# A nanobody interface with a ParE-like toxin domain

Target, a ParE-like toxin domain protein from a bacterial type II toxin-antitoxin system: MVYELKALPKFLRQFGKFSPADQNRVREELRKIAADPSAGHVKKGPLAGIRVHKWKLKHQLYLIAYETDKKAKTIFIYALSTHEGFYKALQRYV

Starting nanobody: DVQLQESGGGLVQAGGSLRLSCAASGSLSSMFLVGWWRQAPGKEREFVARITPGGLTKLADSVKGRFTISIDSAENTLALQMNRLKPEDTAVYYCFALDGGDYWGQGTQVTVSS

Predicted structure:
């Protein structure tokens, strides 16, 4: 099954802050999510259903947070952040 | 900084309904997620429901089928419709938002009498 990716406003704002070269790398990571959406790390509790894809860029660990709606065949791309920033707040709710 | 303010709490008999609202100073639809938690006397705060900007919801097993969560984008409010209330639903209910940090309201008391 092929899922449609829908990038949400928070992700798009974060994505826009990257250089064109780094944006190409983010697109590669999105293709990995599309190829195997079940591979991302599953969260629990209030974050249940939300998965996290981890990857490195220039010595920095990054995350893409996403959620798959199997019924609509859509992957919502919620956020793109460093591991230390947004993700630290998320860890409080596992 | 987002400020959250709950309303709609009160005393209701078992089997009754209440609708909680949460007003926010910032756009709720631009948050990573928004939702509701509750804390009964002597217990830990527990998850009730959340909604993401994609419109996908998650409810705690104890409230599935009875509670509904929604966002009114025009009024910038988060709502929790609570139906078929039970005494065990008695708690302080907190509005919650997550976006780079966590934001909490001050809470509204819901008391369900038998």
């Amino acid at each position: 099954m092929v899922y449609e990716l829908k990038a949400l406003p928070k992700f798009l704002r974060q994505f826009g802050k990257f250089s064109p070269a780094d944006q190409n790398r983010v697109r590669e990571e999105l293709r990995k999510i599309a190829a195997d959406p079940s591979a991302g790390h599953v969260k629990k509790g209030p974050l249940a259903g939300i998965r996290v894809h981890k990857w490195k860029l220039k010595h920095q660990l990054y995350l893409i947070a996403y959620e798959t709606d199997k019924k609509a065949k859509t992957i919502f791309i919620y956020a793109l952040s460093t591991h230390e920033g947004f993700y630290k707040a998320l860890q409080r709710y596992v | 900084d987002v400020q959250l303010q709950e309303s709609g709490g009160g005393l209701v008999q078992a089997g009754g309904s209440l609708r909680l609202s949460c007003a926010a100073s910032g756009s709720l639809s631009s948050m990573f997620l928004v939702g509701w938690w509750r804390q009964a006397p002597g217990k830990e705060r527990e998850f009730v429901a959340r909604i993401t900007p994609g419109g996908l919801t998650k409810l705690a097993d104890s409230v599935k089928g009875r509670f509904t969560i929604s966002i009114d984008s025009a009024e910038n409010t988060l709502a929790l419709q609570m139906n078929r209330l039970k005494p065990e639903d008695t708690a302080v209910y907190y509005c919650f938002a997550l976006d780079g940090g966590d934001y909490w309201g001050q809470g509204t008391q819901v008391t369900v009498s038998s």

The site spans the target's strand surface (Ile50, Ala65, Glu67, Asp69, Phe76, Tyr78), its Gly45–Ala48 loop, a helix bearing Lys10, and its C-terminal stretch from Phe86 to Val94. All structures and outcomes here come from computational prediction, not from an assay.

Numbering runs sequentially along each chain rather than by an antibody scheme. Residues belong to the binder unless marked as the target's. Each candidate is built on and compared with the current lead, initially the starting nanobody.

## The strand surface and its borders

Q: What do F32Y in CDR1 and G54S in CDR2 do together?

A: They are predicted to destabilize the complex and are dropped. Phe32 nestles against the target's Ile50, Ala65, Tyr78, Phe86 and Leu90, whereas Tyr32 meets only its Tyr78, Ala79 and Phe86. Ser54 rests on target Phe76 and hydrogen-bonds to target Tyr78. A hydroxyl at position 32 may suit the greasy patch poorly, but neither replacement is tested alone.

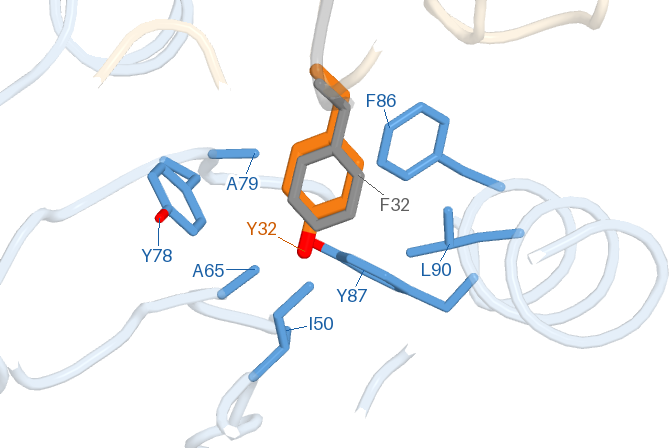
F32Y, with the old side chain gray, the new one orange, and target residues including Ile50, Tyr78 and Phe86 blue. Only one of the repeated predictions is pictured each time, with dashes for its possible hydrogen bonds; only those that persist from model to model count as bonds in the text.

Q: How does L98R in CDR3 fare?

A: This candidate is expected to be a weaker binder, so Leu98 stays. Leucine lies against target Tyr93, while arginine only grazes the target's Ala89, Leu90 and Tyr93. It probably gives up nonpolar contact without finding a partner for its charge.

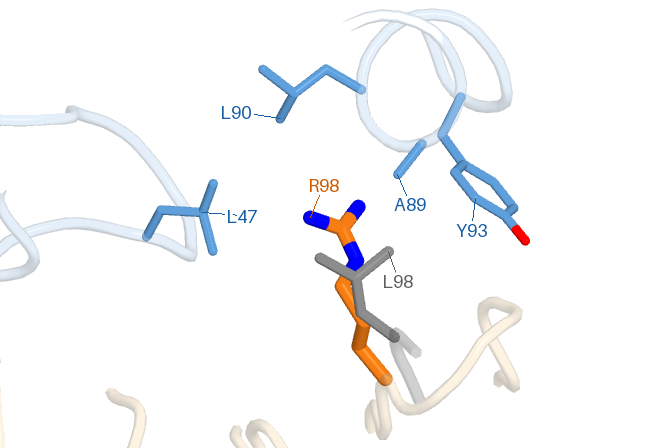
L98R beside the target's Ala89, Leu90 and Tyr93.

Q: What follows from pairing F32L with T52S in CDR2?

A: Predicted stability is about the same, and neither is kept. Leu32 retains only the target's Tyr78 and Phe86. Ser52 preserves threonine's hydrogen bond to target Tyr78 and adds another to target Glu67. Elsewhere, Leu33 reaches target Leu47 and Leu98 reaches target Ala89, so gains may offset losses.

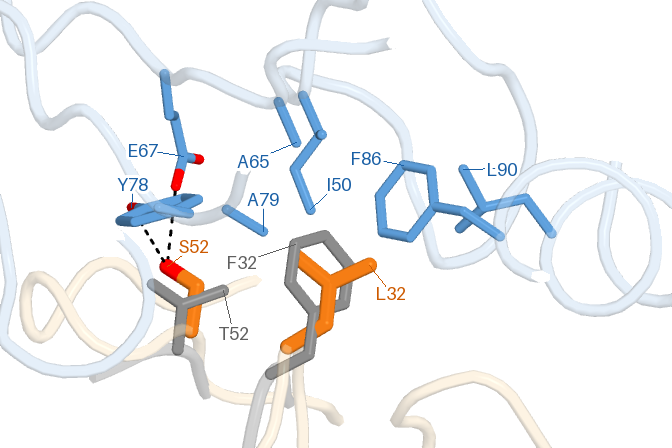
F32L and T52S with the target's Glu67, Tyr78 and Phe86.

Q: What does R50Y in CDR2 do?

A: It is predicted to destabilize the complex greatly and is discarded. Arg50 hydrogen-bonds to the target backbone at Pro46 and Ala48 and forms a salt bridge with target Glu67. Tyrosine is unlikely to reproduce that network, though this candidate cannot be placed reliably enough to describe its contacts.

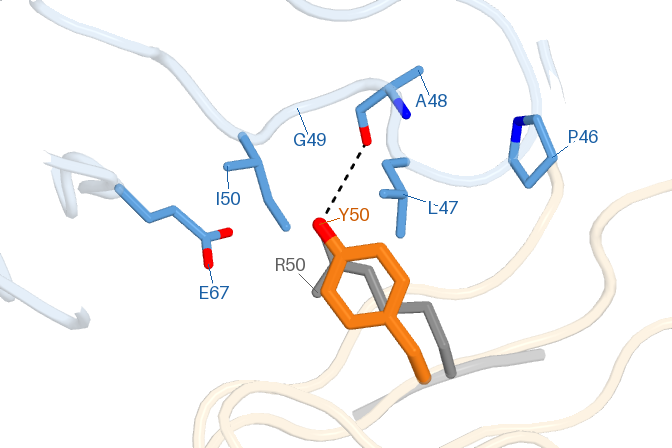
R50Y near the target's Pro46, Ala48 and Glu67.

Q: How does G54R affect the complex?

A: A much weaker binder is expected, and the current lead stands. Gly54 just brushes the target's Leu8, Phe76 and Tyr78. The arginine version has no dependable modelled arrangement, so crowding by its long side chain is only a plausible explanation.

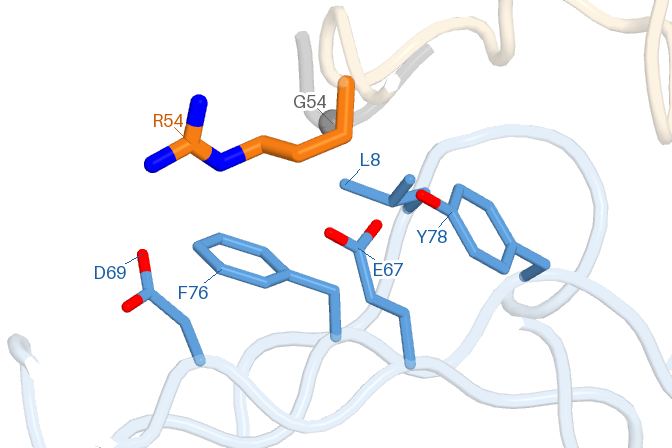
G54R near the target's Leu8, Phe76 and Tyr78.

## Charged patches and neighbouring aromatic rings

Q: What comes of D99E in CDR3?

A: Predicted binding hardly changes, so Asp99 remains. Either acid forms a salt bridge with target Lys10, whose flexible side chain presumably accommodates the difference in length.

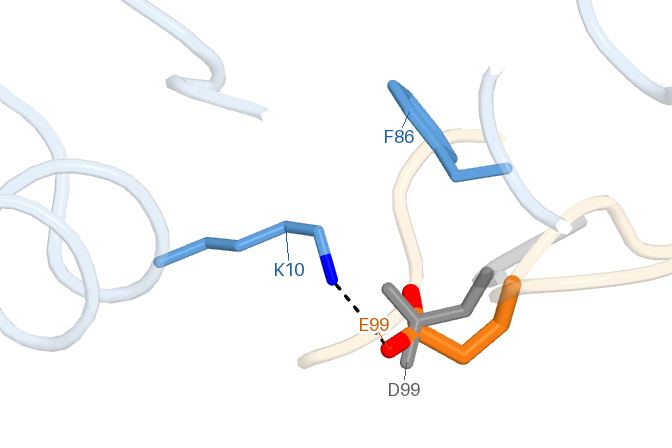
D99E with the target's Lys10 and Phe86.

Q: How does L56K in CDR2 compare?

A: It is expected to bind about equally well and is not adopted. Like leucine, lysine lies along the target's Glu67, Asp69 and Phe76. It adds a salt bridge to target Asp69, while Phe32 gains target Ala79. The cost of pulling charges out of water may cancel the benefit.

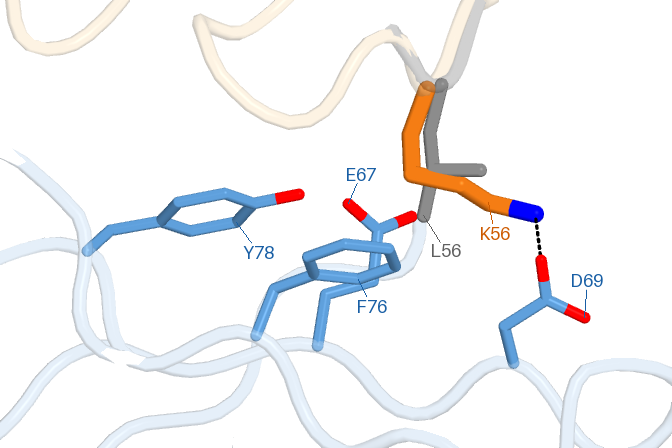
L56K beside the target's Glu67, Asp69 and Phe76.

Q: What is the effect of G54A?

A: It is predicted to stabilize the complex and joins the current lead. Alanine's methyl group settles against the target's Phe76 and Tyr78, which glycine scarcely reaches, suggesting a small gap that cannot hold arginine. Meanwhile, Phe32 trades target Leu90 for target Leu47.

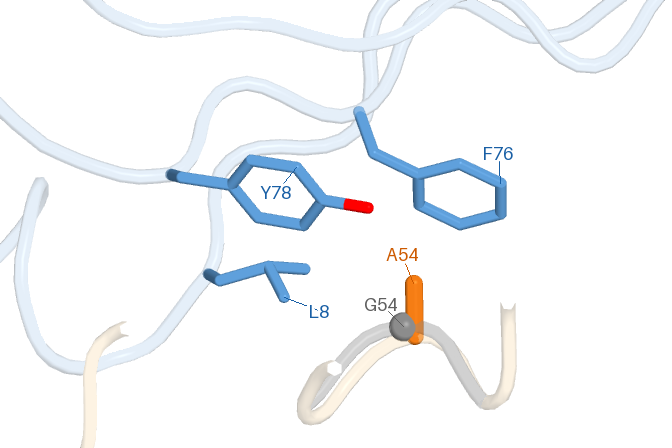
G54A with the target's Leu8, Phe76 and Tyr78.

Q: What happens with D102Q in CDR3?

A: Computed stability stays roughly level, leaving the current lead unchanged. Asp102 pairs with target Arg92 and hydrogen-bonds to target Tyr93, while glutamine merely leans on that tyrosine. Leu98 shifts from target Tyr93 to target Leu90. The salt bridge appears dispensable.

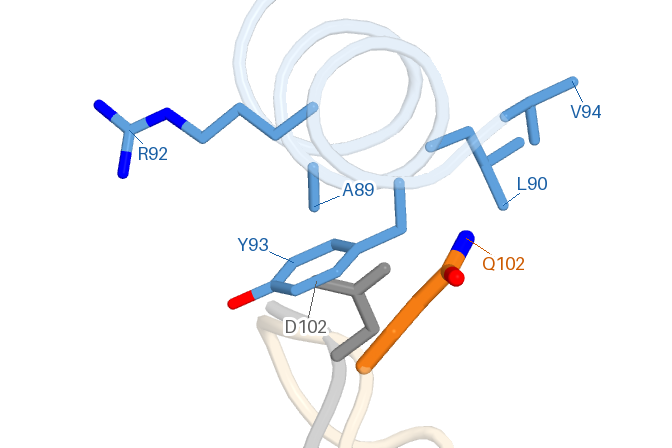
D102Q near the target's Arg92 and Tyr93.

Q: Where does R50N leave the design?

A: The result is expected to be a weaker binder, so Arg50 stays. Asparagine still bonds to the backbone of target Pro46 but loses the target's Ala48 and Glu67, probably because it is short and neutral. Phe32 also moves from target Leu47 back to target Leu90.

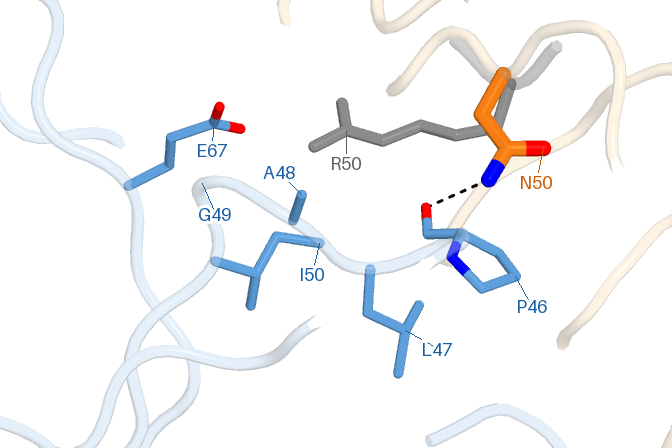
R50N beside the target's Pro46, Ala48 and Glu67.

Q: How do F32I and L56I fare together?

A: The pair is predicted to destabilize the complex and is set aside. Ile32 loses the target's Leu47, Ile50, Ala65 and Tyr78, and Ile56 loses target Asp69. Isoleucine may cover less surface than a phenyl ring, although either replacement could contribute.

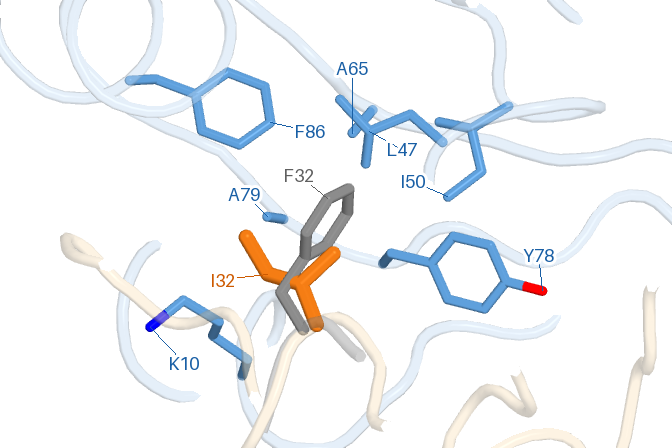
F32I among the target's Ile50, Ala65, Tyr78 and Phe86.

Q: What does G100D in CDR3 do?

A: This candidate is expected to be a stronger binder and becomes the current lead. Glycine only skims target Lys10, whereas aspartate forms a salt bridge with it. More negative charge beside Asp99 likely suits this basic patch. Phe32 also regains target Leu90.

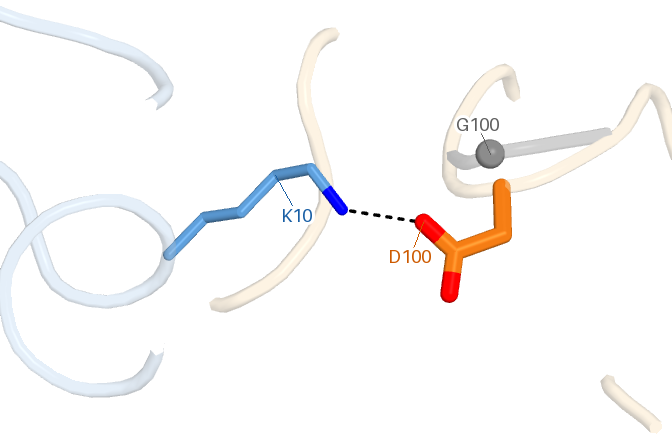
G100D with target Lys10.

Q: What results from combining T52M and D102Q?

A: Together they are predicted to stabilize the complex, and both carry forward. Met52 gives up threonine's hydrogen bond to target Tyr78 but stays against the ring and reaches target Ile50. Gln102 exchanges the target's Arg92 and Tyr93 for a backbone hydrogen bond at its Ala89.

Phe32 gains the target's Lys10 and Ala79 but leaves its Leu90, and Pro53 gains target Tyr78. Arg50 loses its salt bridge, and Leu98 leaves target Tyr93. The earlier neutral result for D102Q hints that methionine's nonpolar reach helps, but the background differs, so credit remains with the pair.

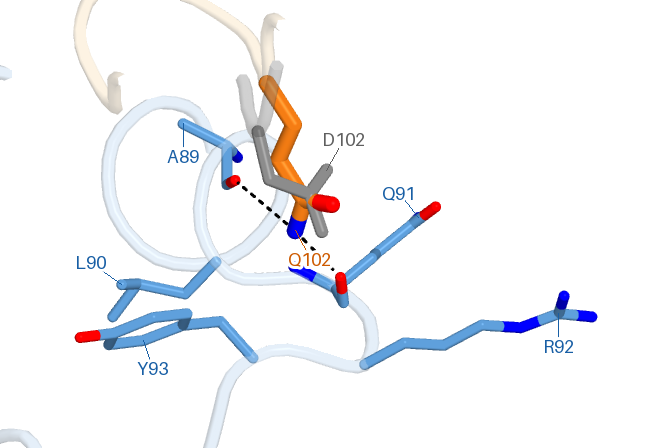
D102Q near the target's Ala89, Arg92 and Tyr93.

## The rim of the site and the target's tail

Q: How does L56F fare?

A: Little change in binding is predicted, so Leu56 remains. In the current lead, leucine contacts the target's Glu67 and Phe76, and phenylalanine also reaches its Asp69. As with lysine, the extra contact seems to add little.

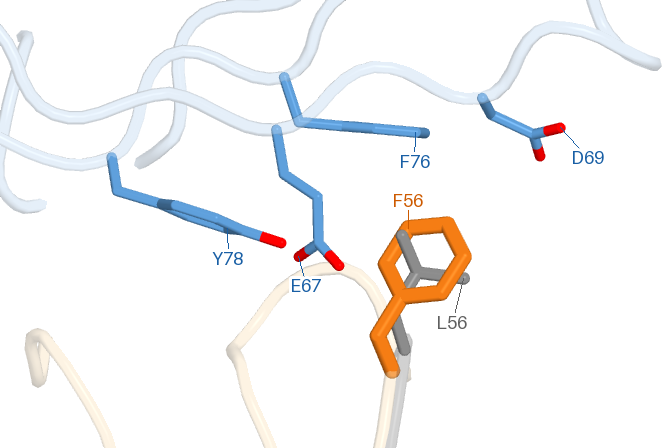
L56F beside the target's Glu67, Asp69 and Phe76.

Q: What is the outcome of K58T in CDR2?

A: The complex is predicted to be about as stable, and Lys58 is retained. Lysine rests on target Ala48, while threonine hardly reaches that loop. Trp37 and Leu98 both gain target Val94, so the lost contact may be minor or compensated.

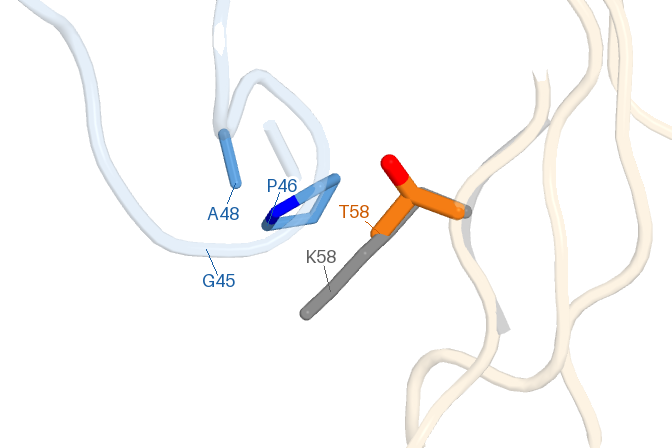
K58T by the target's Gly45, Pro46 and Ala48.

Q: What does F96W in CDR3 do?

A: It is predicted to destabilize the complex sharply and is rejected. Phe96 has no consistent target contact in the current lead, whereas tryptophan meets the target's Pro46 and Tyr93. However, Pro53 loses the target's Leu8 and Tyr78, and Ala54 swaps target Tyr78 for target Leu8. The larger ring may lever CDR2 out of position.

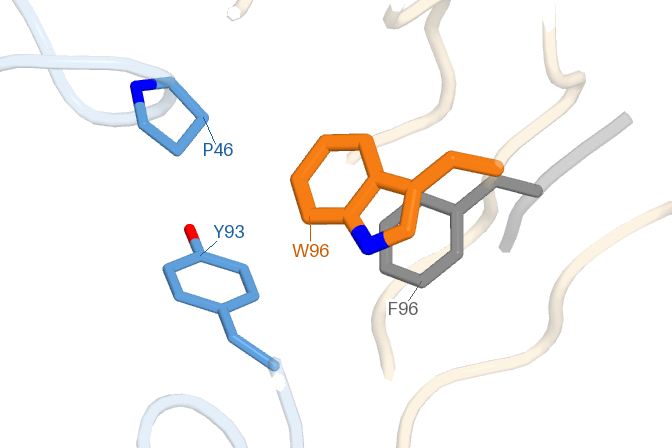
F96W with the target's Pro46 and Tyr93.

Q: How does S29V in CDR1 compare?

A: A stronger binder is expected, and the replacement is kept. Serine and valine both make only glancing contact with target Pro9, so the contacts do not explain the gain.

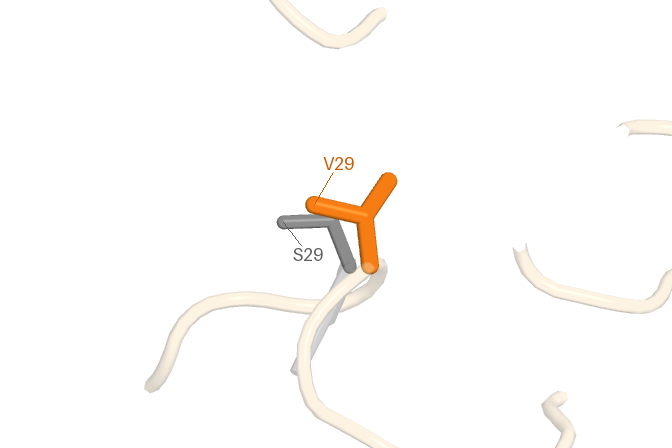
S29V, with no target residue close enough to be drawn.

## The assembled interface

The overall best design carries S29V, T52M, G54A, G100D and D102Q. Its interface is confidently modelled, and it is expected to be a much stronger binder than the starting nanobody.

Final sequence: DVQLQESGGGLVQAGGSLRLSCAASGSLVSMFLVGWWRQAPGKEREFVARIMPAGLTKLADSVKGRFTISIDSAENTLALQMNRLKPEDTAVYYCFALDDGQYWGQGTQVTVSS

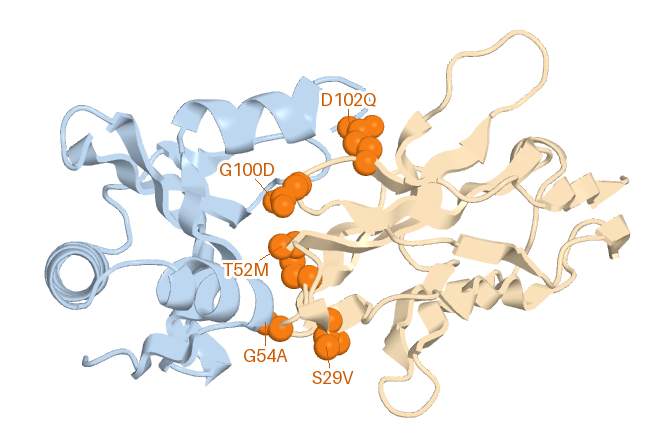
The final complex, with the target pale blue, the binder pale orange and the replaced side chains as orange spheres.

On the target's strand surface, the predictions favor nonpolar coverage: Phe32's broad ring, Pro53, a small alanine at 54, and Met52 in combination with Gln102, which bonds to the target's C-terminal backbone. They favor Arg50 for hydrogen bonds to the target's Pro46–Ala48 backbone, and acids at 99 and 100 facing its Lys10 and Arg13. Framework residues Trp37 and Phe47 cover target Pro46, though no replacement tests them. Valine is preferred at 29 for unclear reasons, while positions 56 and 58 tolerate some variety.

The predictions argue against tyrosine or asparagine at 50, arginine at 54 or 98, and tryptophan at 96. Tyrosine and isoleucine at 32 also look unpromising, although that evidence comes only from paired replacements.